# Substitutions in a minibinder against a CheX-like domain

The target is a chemotaxis phosphatase CheX-like domain-containing protein from a Planctomycetaceae bacterium.

Target sequence: MTATIQMPAQADVVELINDLLGLDTQAKPAQAAEICSIAEYVDGDGAAVGYMACDLASGCRLGAALTQVPAGRVDEAIKEKAIPDMLAENLGEIFNICVNLVTPEDGTRVVLGRTAHGASSPHYAELKERLDAATKVDIGMEVARYGHCTLIIAG

Starting binder: RRRRRSRRRRRIRRQLERILIKLERVIMKLFYELAAEGGFSEEDKEWFKNLIENFKKFKKLYEKYQ

Structure prediction before any mutation:
């Protein structure tokens, strides 16, 4: 694999979340946490070109913000240490929108491939291994009403 | 460059369409569930209000990408 995604700056990520998703978001330092959700980005041939990942709390918060789920329900999901299906689906739409952050200027086609939510889910172990081996950038932000979120981008 | 901008615009429009469909489903599900229970808690009223506002925002944004 020689093709890679474009690595966005923090400002670009925050701008996308603010402008395209309508989420009031400010740049903040990234915070390390155990990875819960992983998305794979693939080229036009289906070959992996990069990844995006986040911890449980970040995934629940971003997913909830998409459909305005009350923060109390988000807090409950975080305490239960499992991302509910609705929030996982919403997070998947966030990862899909983030194709716009990682598509290279040279016209290389990038689309969302596989996603995995939780360490016991299908593909998680494979995707985690590939994520760990890749060059990573950690992007931190504060999403109004929901809290701190960190997205990891790898390629 | 015009082909690349056109392709990006179509992608974003499809992404916004997916979000609008999801918001519609959640709004309708919430409406029917709350109507069947015979009343809305303050949290559920706020959630419903926020969903409607969010839907309007995304619809306006989607129309810009027409």
């Amino acid at each position: 694999m020689t093709a890679t995604i474009q690595m966005p700056a923090q400002a670009d990520v925050v701008e996308l979340i603010n402008d395209l998703l309508g989420l009031d978001t400010q740049a903040k330092p990234a915070q390390a946490a155990e990875i819960c959700s992983i998305a794979e980005y693939v080229d036009g041939d289906g070959a992996a070109v990069g990844y995006m990942a986040c911890d449980l709390a970040s995934g629940c918060r971003l997913g909830a913000a998409l459909t305005q789920v009350p923060a109390g329900r988000v807090d409950e999901a975080i305490k239960e240490k499992a991302i509910p299906d609705m929030l996982a689906e919403n997070l998947g739409e966030i990862f899909n929108i983030c194709v716009n952050l990682v598509t290279p200027e040279d016209g290389t086609r990038v689309v969302l491939g596989r996603t995995a939510h939780g360490a016991s889910s299908p593909h998680y172990a494979e995707l985690k291994e590939r994520l760990d081996a890749a060059t990573k950038v950690d992007i931190g932000m504060e999403v109004a009403r929901y809290g701190h979120c960190t997205l990891i981008i790898a390629g | 460059r015009r082909r690349r901008r056109s392709r990006r615009r179509r992608r974003i429009r499809r992404q916004l369409e997916r979000i609008l469909i999801k918001l519609e489903r959640v709004i309708m599900k919430l409406f029917y569930e709350l109507a069947a229970e015979g009343g809305f808690s303050e949290e559920d009223k706020e959630w419903f209000k926020n969903l409607i506002e969010n839907f309007k925002k995304f619809k306006k944004l989607y129309e810009k990408y027409q």

All structures and outcomes here are computed predictions of the interface, not measurements.

## 1. How does Arg18Lys/Ile19Leu/Lys22Tyr/Phe58Ile fare?

In the starting binder, our baseline, Arg18 and Lys22 form salt bridges with target Glu93 and Glu89, respectively. Ile19 meets target Leu66 and Ile97, and Phe58 meets Leu21.

The mutant is predicted to bind more weakly. Leu19 keeps the same partners and Tyr22 still hydrogen-bonds to target Asn90, but both salt bridges vanish and Ile58 only grazes Leu20. Lost charge pairing and aromatic bulk may both contribute.

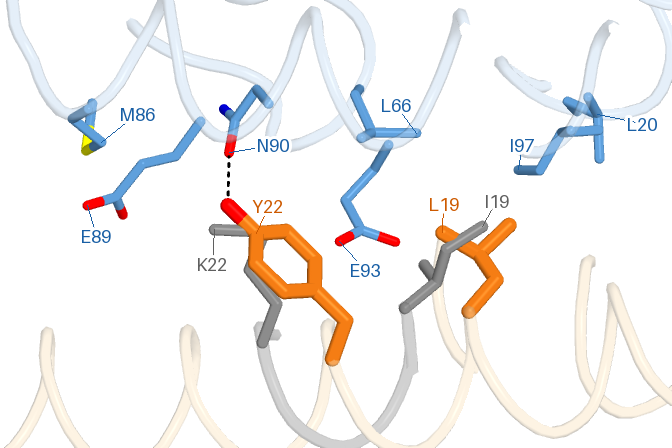
Lys22Tyr and Ile19Leu near target Leu66, Glu89, Asn90, Glu93 and Ile97, with old side chains gray, new ones orange and target residues blue. Only one of the repeated predictions is pictured each time, with dashes for its possible hydrogen bonds; the discussion ignores those that don't recur across predictions.

## 2. What does Gln15Asn/Arg18Met/Glu43Lys/Asp44Ser do?

Binder Gln15 hydrogen-bonds to target Asn100 and the Asn96 backbone. Arg18 pairs with target Glu93, while Glu43 and Asp44 pair with Arg73.

Predicted binding is far weaker, with no reliable placement of the binder. Removing these charge pairs and putting lysine near an arginine are plausible causes.

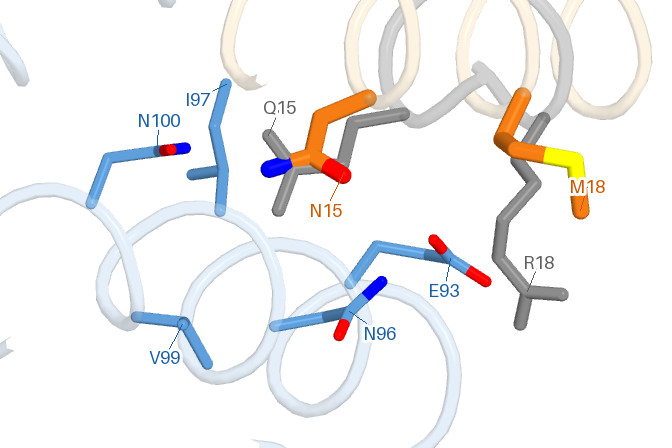
Gln15Asn and Arg18Met beside target Glu93, Asn96 and Asn100.

## 3. What about Gln15Gly/Leu16Ile/Val26Ile/Glu43Asp?

Binder Gln15 bonds to target Asn96 and Asn100, Leu16 skims Leu20, Val26 meets Met86, and Glu43 pairs with Arg73.

This mutant comes out far behind in the prediction. Gly15 and Ile16 only brush target Ile97, Ile26 meets Thr67, and the shorter Asp43 loses the salt bridge. Glycine cannot supply side-chain hydrogen bonds and may also loosen the helix.

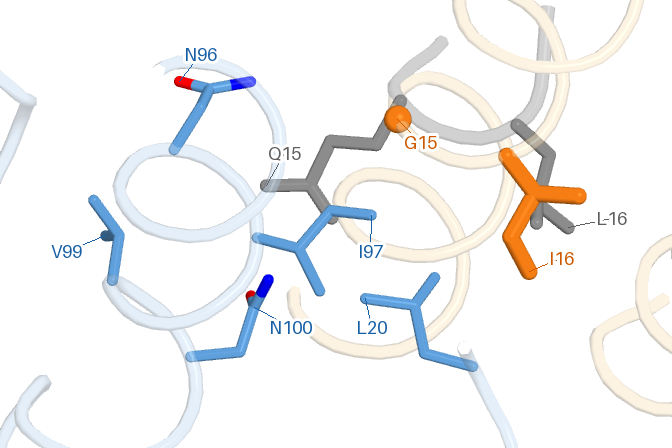
Gln15Gly and Leu16Ile near target Leu20, Asn96, Ile97 and Asn100.

## 4. Where does Ile12Asn/Ile19Leu/Glu43His/Trp47Ile land?

Binder Trp47 lies across target Gln68, Val69, Pro70 and Arg73, hydrogen-bonding to the Thr67 and Gln68 backbone. Glu43 pairs with target Arg73, Ile19 meets Leu66 and Ile97, and Ile12 grazes Leu20 and Asn100.

It underperforms badly in silico, and its binding position is uncertain. Isoleucine lacks tryptophan's broad ring and NH donor, a likely contributor.

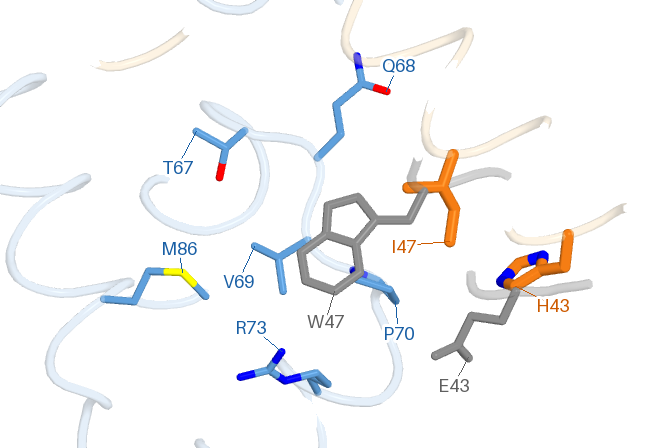
Trp47Ile and Glu43His by target Thr67 to Pro70 and Arg73.

## 5. How does Arg11Gln/Leu16Ala/Asp44Glu/Leu61Met compare?

Binder Arg11 touches target Val99 and hydrogen-bonds to Asn100. Asp44 pairs with target Arg73, Leu61 rests against Leu20, and Leu16 skims it.

The mutant is predicted to bind much more weakly. Glu44 keeps its salt bridge and Gln11 touches target Asn100, but Ala16 loses contact and Met61 only grazes Asp19. The unchanged binder Gln15 loses its hydrogen bonds, suggesting that the first helix sits differently.

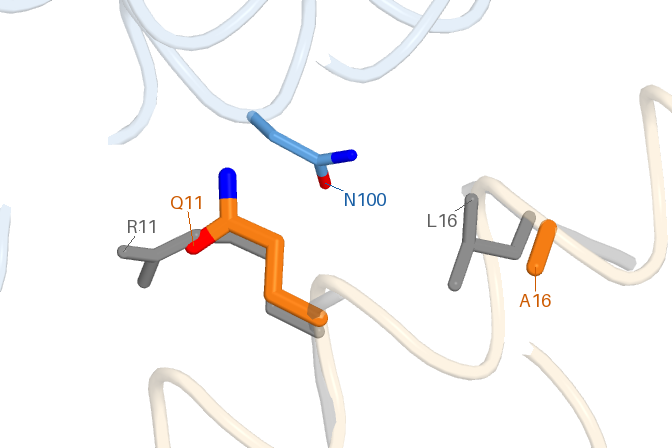
Arg11Gln and Leu16Ala with target Asn100, the old binder overlaid on the new pose.

## 6. What follows from Arg4Pro/Lys22Val/Glu53Ala/Tyr65Phe?

Binder Lys22 engages target Thr67, Glu89, Asn90 and Glu93. Arg4 brushes target Glu105 and Gly107, while Glu53 and Tyr65 have no stable partners.

Predicted binding is much weaker. Of the new residues, only Val22 contacts the target, at Glu93. Binder Trp47 and Asn50 also slip off target Gln68, which may add to the cost.

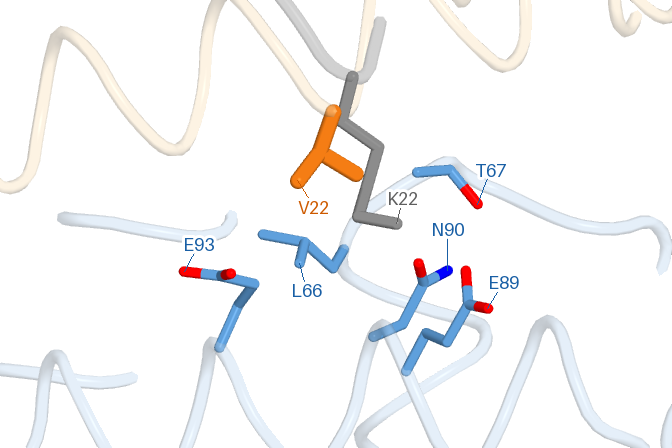
Lys22Val near target Thr67, Glu89, Asn90 and Glu93.

## 7. How does Arg11Tyr/Leu51Asp/Phe58Asn/Leu61Met perform?

Binder Arg11 bonds to target Asn100, while Leu51, Phe58 and Leu61 lie against Thr67, Leu21 and Leu20, respectively.

The mutant falls far behind in the prediction, without a convincing binding arrangement. Polar groups at binder positions 51 and 58 are probably costly to bury.

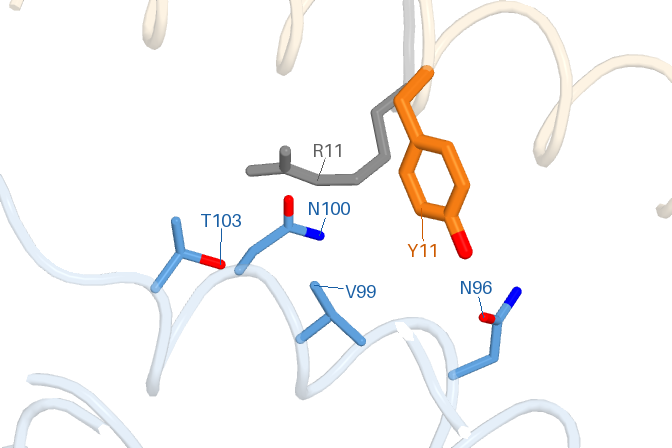
Arg11Tyr near target Val99 and Asn100, with the mutant overlaid on the baseline's pose.

## 8. What happens with Arg11Ala/Asn50Arg/Leu51Phe/Asn54Leu?

Binder Asn50 and Asn54 touch target Gln68, and Asn54 hydrogen-bonds to the Leu66 backbone. Leu51 meets target Thr67, and Arg11 bonds to Asn100.

It underperforms heavily in silico and cannot be placed reliably. Larger side chains may crowd the target around Thr67 and Gln68.

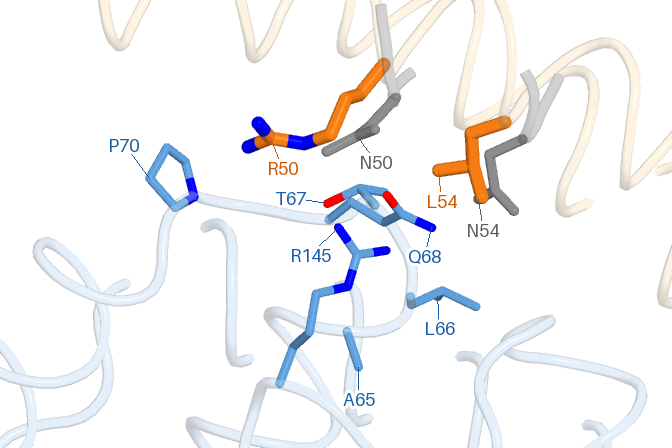
Asn54Leu and Asn50Arg beside target Leu66, Thr67 and Gln68.

## 9. What does Lys22Ile/Val26Ile/Phe48Tyr/Asn54Ala change?

Binder Lys22 has polar links to target Glu89 and Asn90, and Asn54 to the Leu66 backbone. Val26 meets target Met86; Phe48 has no steady partner.

This mutant is predicted to bind more tightly and becomes the baseline. Ile22 meets target Glu93, Ile26 meets Thr67, Ala54 meets Gln68, and Trp47 gains Met86; Tyr48 stays out of contact. A snugger fit may outweigh the lost polar links. Val26Ile also appeared in mutant 3, so it guarantees nothing alone.

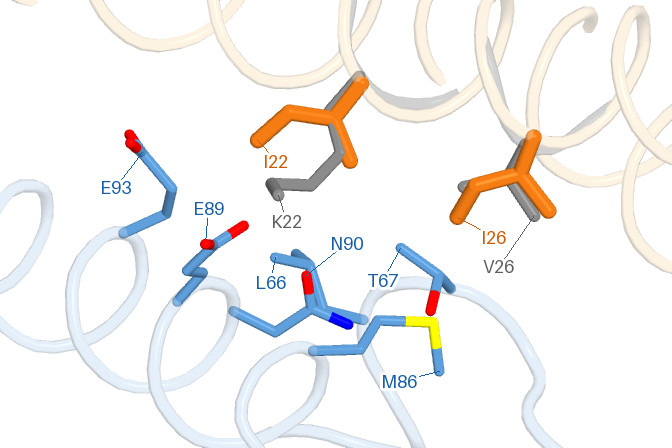
Lys22Ile and Val26Ile near target Thr67, Met86 and Glu93.

## 10. What about Arg18Gln/Ile22Val/Glu43Trp/Leu51Tyr?

Binder Arg18 and Ile22 contact target Glu93, Glu43 meets Pro70 and Arg73, and Leu51 meets Thr67.

Predicted binding is far weaker, and the pose is unresolved. Neutral replacements cannot form the salt bridges of Arg18 and Glu43, and the added rings may fit poorly.

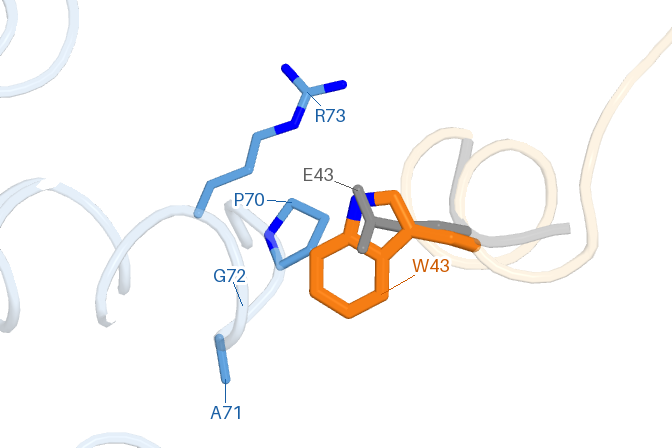
Glu43Trp by target Pro70 and Arg73, with the mutant overlaid on the baseline's pose.

## 11. How does Ala54Ile/Lys57Gln/Phe58Asp/Tyr65Gln fare?

Binder Ala54 touches target Gln68, Lys57 bonds to the Gly22 backbone, Phe58 meets Leu21, and Tyr65 now meets Leu20.

It comes out far behind in the prediction, with no trustworthy placement. As in mutants 7 and 8, polarity at binder position 58 or bulk at 54 could be responsible.

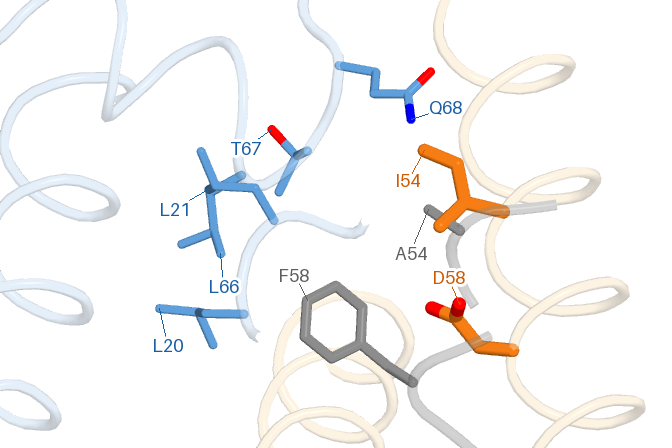
Ala54Ile and Phe58Asp near target Leu20, Leu21 and Gln68.

## 12. Where does Leu16Val/Ile19Leu/Ile26Tyr/Glu43Val rank?

Binder Leu16 skims target Leu20, Ile19 meets Leu66 and Ile97, Ile26 meets Thr67, and Glu43 pairs with Arg73.

The mutant is predicted to bind far more weakly. Leu19 adds target Glu93, and Tyr26 adds Met86 and a hydrogen bond to Asn90. These gains apparently fail to offset the losses: Val43 forms no salt bridge, Val16 loses contact, and Gln15 no longer lies against target Asn96.

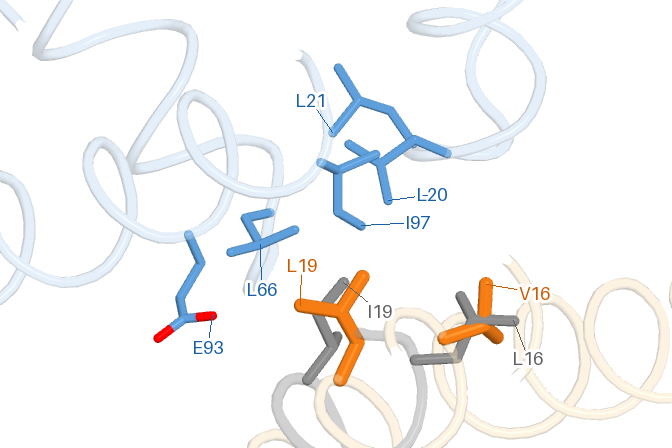
Ile19Leu and Leu16Val near target Leu20, Leu66, Glu93 and Ile97.

## 13. What does Ser6Gln/Leu23Met/Met28Ala/Asp44Leu do?

Binder Leu23 rests against target Thr67 and Asp44 pairs with Arg73. Ser6 and Met28 have no stable partners.

This mutant outperforms the baseline in silico and replaces it. Yet Met23 only grazes target Leu66 and Thr67, Leu44 only grazes Arg73, and Gln6 and Ala28 make no steady contact. The new side chains' contacts do not explain the gain. A small shift might: binder Arg11 now bonds to the target's Val110 backbone, and Leu16 reaches Ile97.

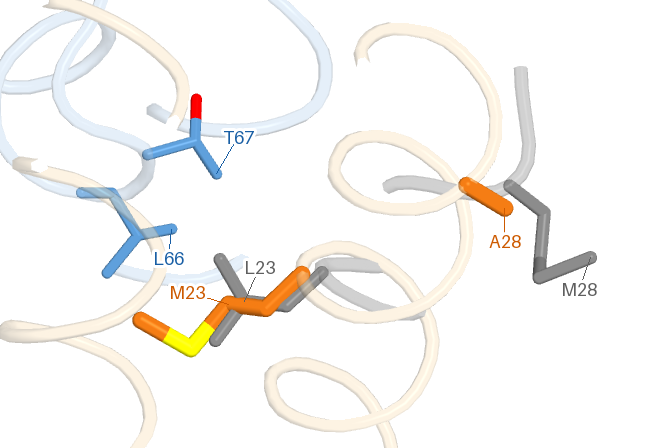
Leu23Met and Met28Ala with target Leu66 and Thr67.

## 14. How does Arg4Lys/Gln15Arg/Ile19Val/Leu51Tyr compare?

Binder Gln15 bonds to target Asn96 and Asn100, and Arg4 brushes Glu105 and Gly107. Ile19 meets target Leu66 and Glu93; Leu51 meets Thr67 and Gln68.

Predicted binding is much weaker. Arg15 bonds to the target's Val110 backbone in place of Arg11, abandoning Asn96 and Asn100. Val19 and Lys4 make only slight contact, and Tyr51 loses target Gln68. Glutamine's length and amide seem hard to replace.

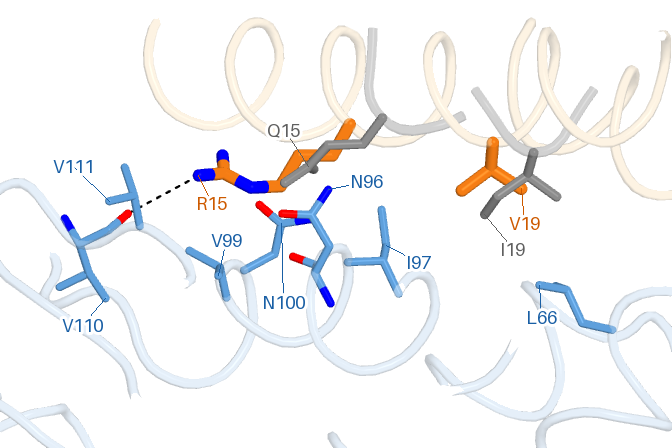
Gln15Arg and Ile19Val near target Leu66, Asn96, Asn100 and Val110.

## 15. What happens with Arg4His/Gln15His/Trp47Ser/Leu51His?

Binder Trp47 and Leu51 cover the target around Thr67 and Gln68, Gln15 bonds to Asn96 and Asn100, and Arg4 skims Glu105 and Gly107.

The mutant underperforms greatly in silico, and its position is uncertain. Disturbing central contacts on both helices probably leaves too little to hold it.

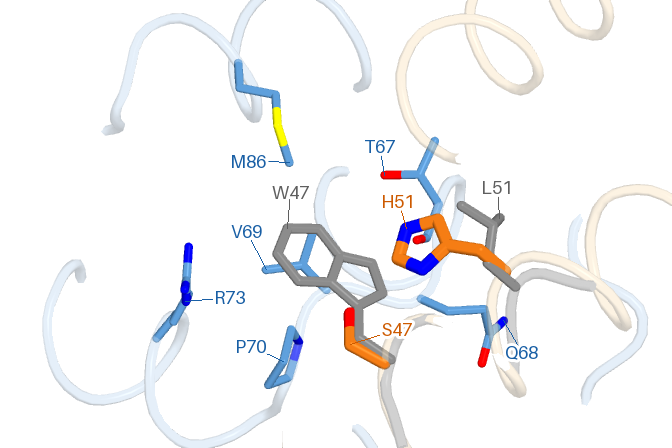
Trp47Ser and Leu51His by target Thr67 to Pro70, with the mutant overlaid on the baseline's pose.

## 16. How does Arg1Ser/Arg4Pro/Arg11Gln/Glu42Pro perform?

Binder Arg11 bonds to target Asn100 and the Val110 backbone, and Arg4 brushes Glu105 and Gly107. Arg1 and Glu42 lack steady partners.

Predicted binding is about the same, so the baseline stays. Gln11 keeps the bond to target Asn100, Pro4 meets Gly107, and Ser1 and Pro42 remain out of contact. This tolerance suggests that Arg11Gln and Arg4Pro did not alone cause the setbacks in mutants 5 and 6.

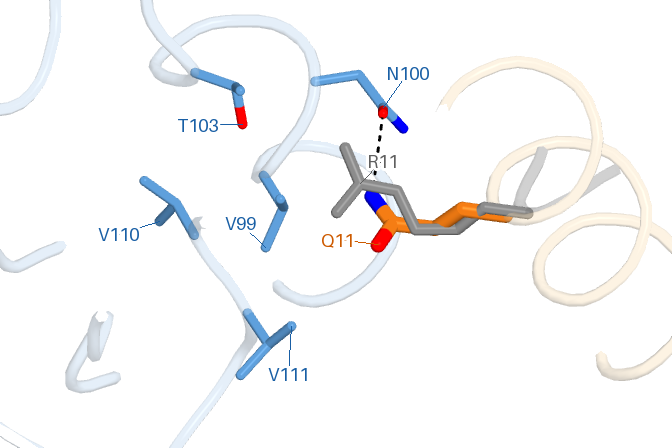
Arg11Gln near target Asn100 and Val110.

## What does this target want from a binder?

Mutant 13 is the best design in the predictions, carrying Ser6Gln/Lys22Ile/Leu23Met/Val26Ile/Met28Ala/Asp44Leu/Phe48Tyr/Asn54Ala.

Final binder: RRRRRQRRRRRIRRQLERILIIMERIIAKLFYELAAEGGFSEELKEWYKNLIEAFKKFKKLYEKYQ

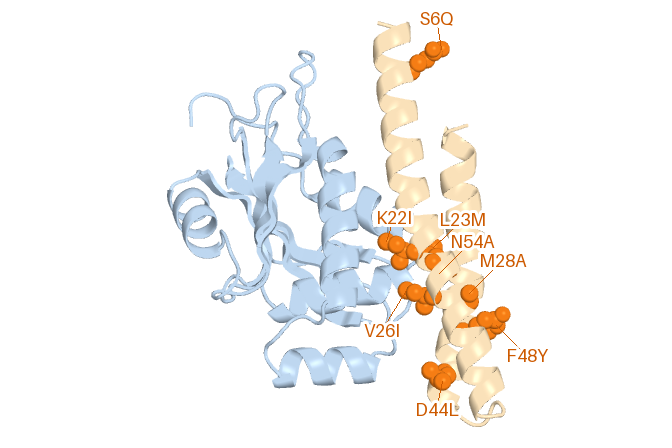
The final complex, with the target pale blue, the binder pale orange and side chains that differ from the start as orange spheres.

Substitutions always came in groups, so preferences at single positions are inferences.

On the binder's first helix, the predictions favor Gln15 hydrogen-bonding to target Asn96 and Asn100, and Arg18 pairing with Glu93. Position 11 takes a hydrogen-bonding arginine or glutamine. Leu16 and isoleucines at 19, 22 and 26 supply nonpolar surface against target Leu66, Thr67, Met86, Glu93 and Ile97.

On the second helix, they favor Trp47 across target Thr67 to Pro70, Glu43 paired with Arg73, and Phe58 against Leu20. Leu51 and a small Ala54 suit target Gln68. The salt bridges from binder Lys22 and Asp44 appear dispensable.

The predictions argue against replacing binder Gln15, Arg18, Glu43 or Trp47, and against shrinking 16, 19 or 22 to valine. They also disfavor rings or charge at 51, bulky hydrophobic residues at 54, and polar residues at 58.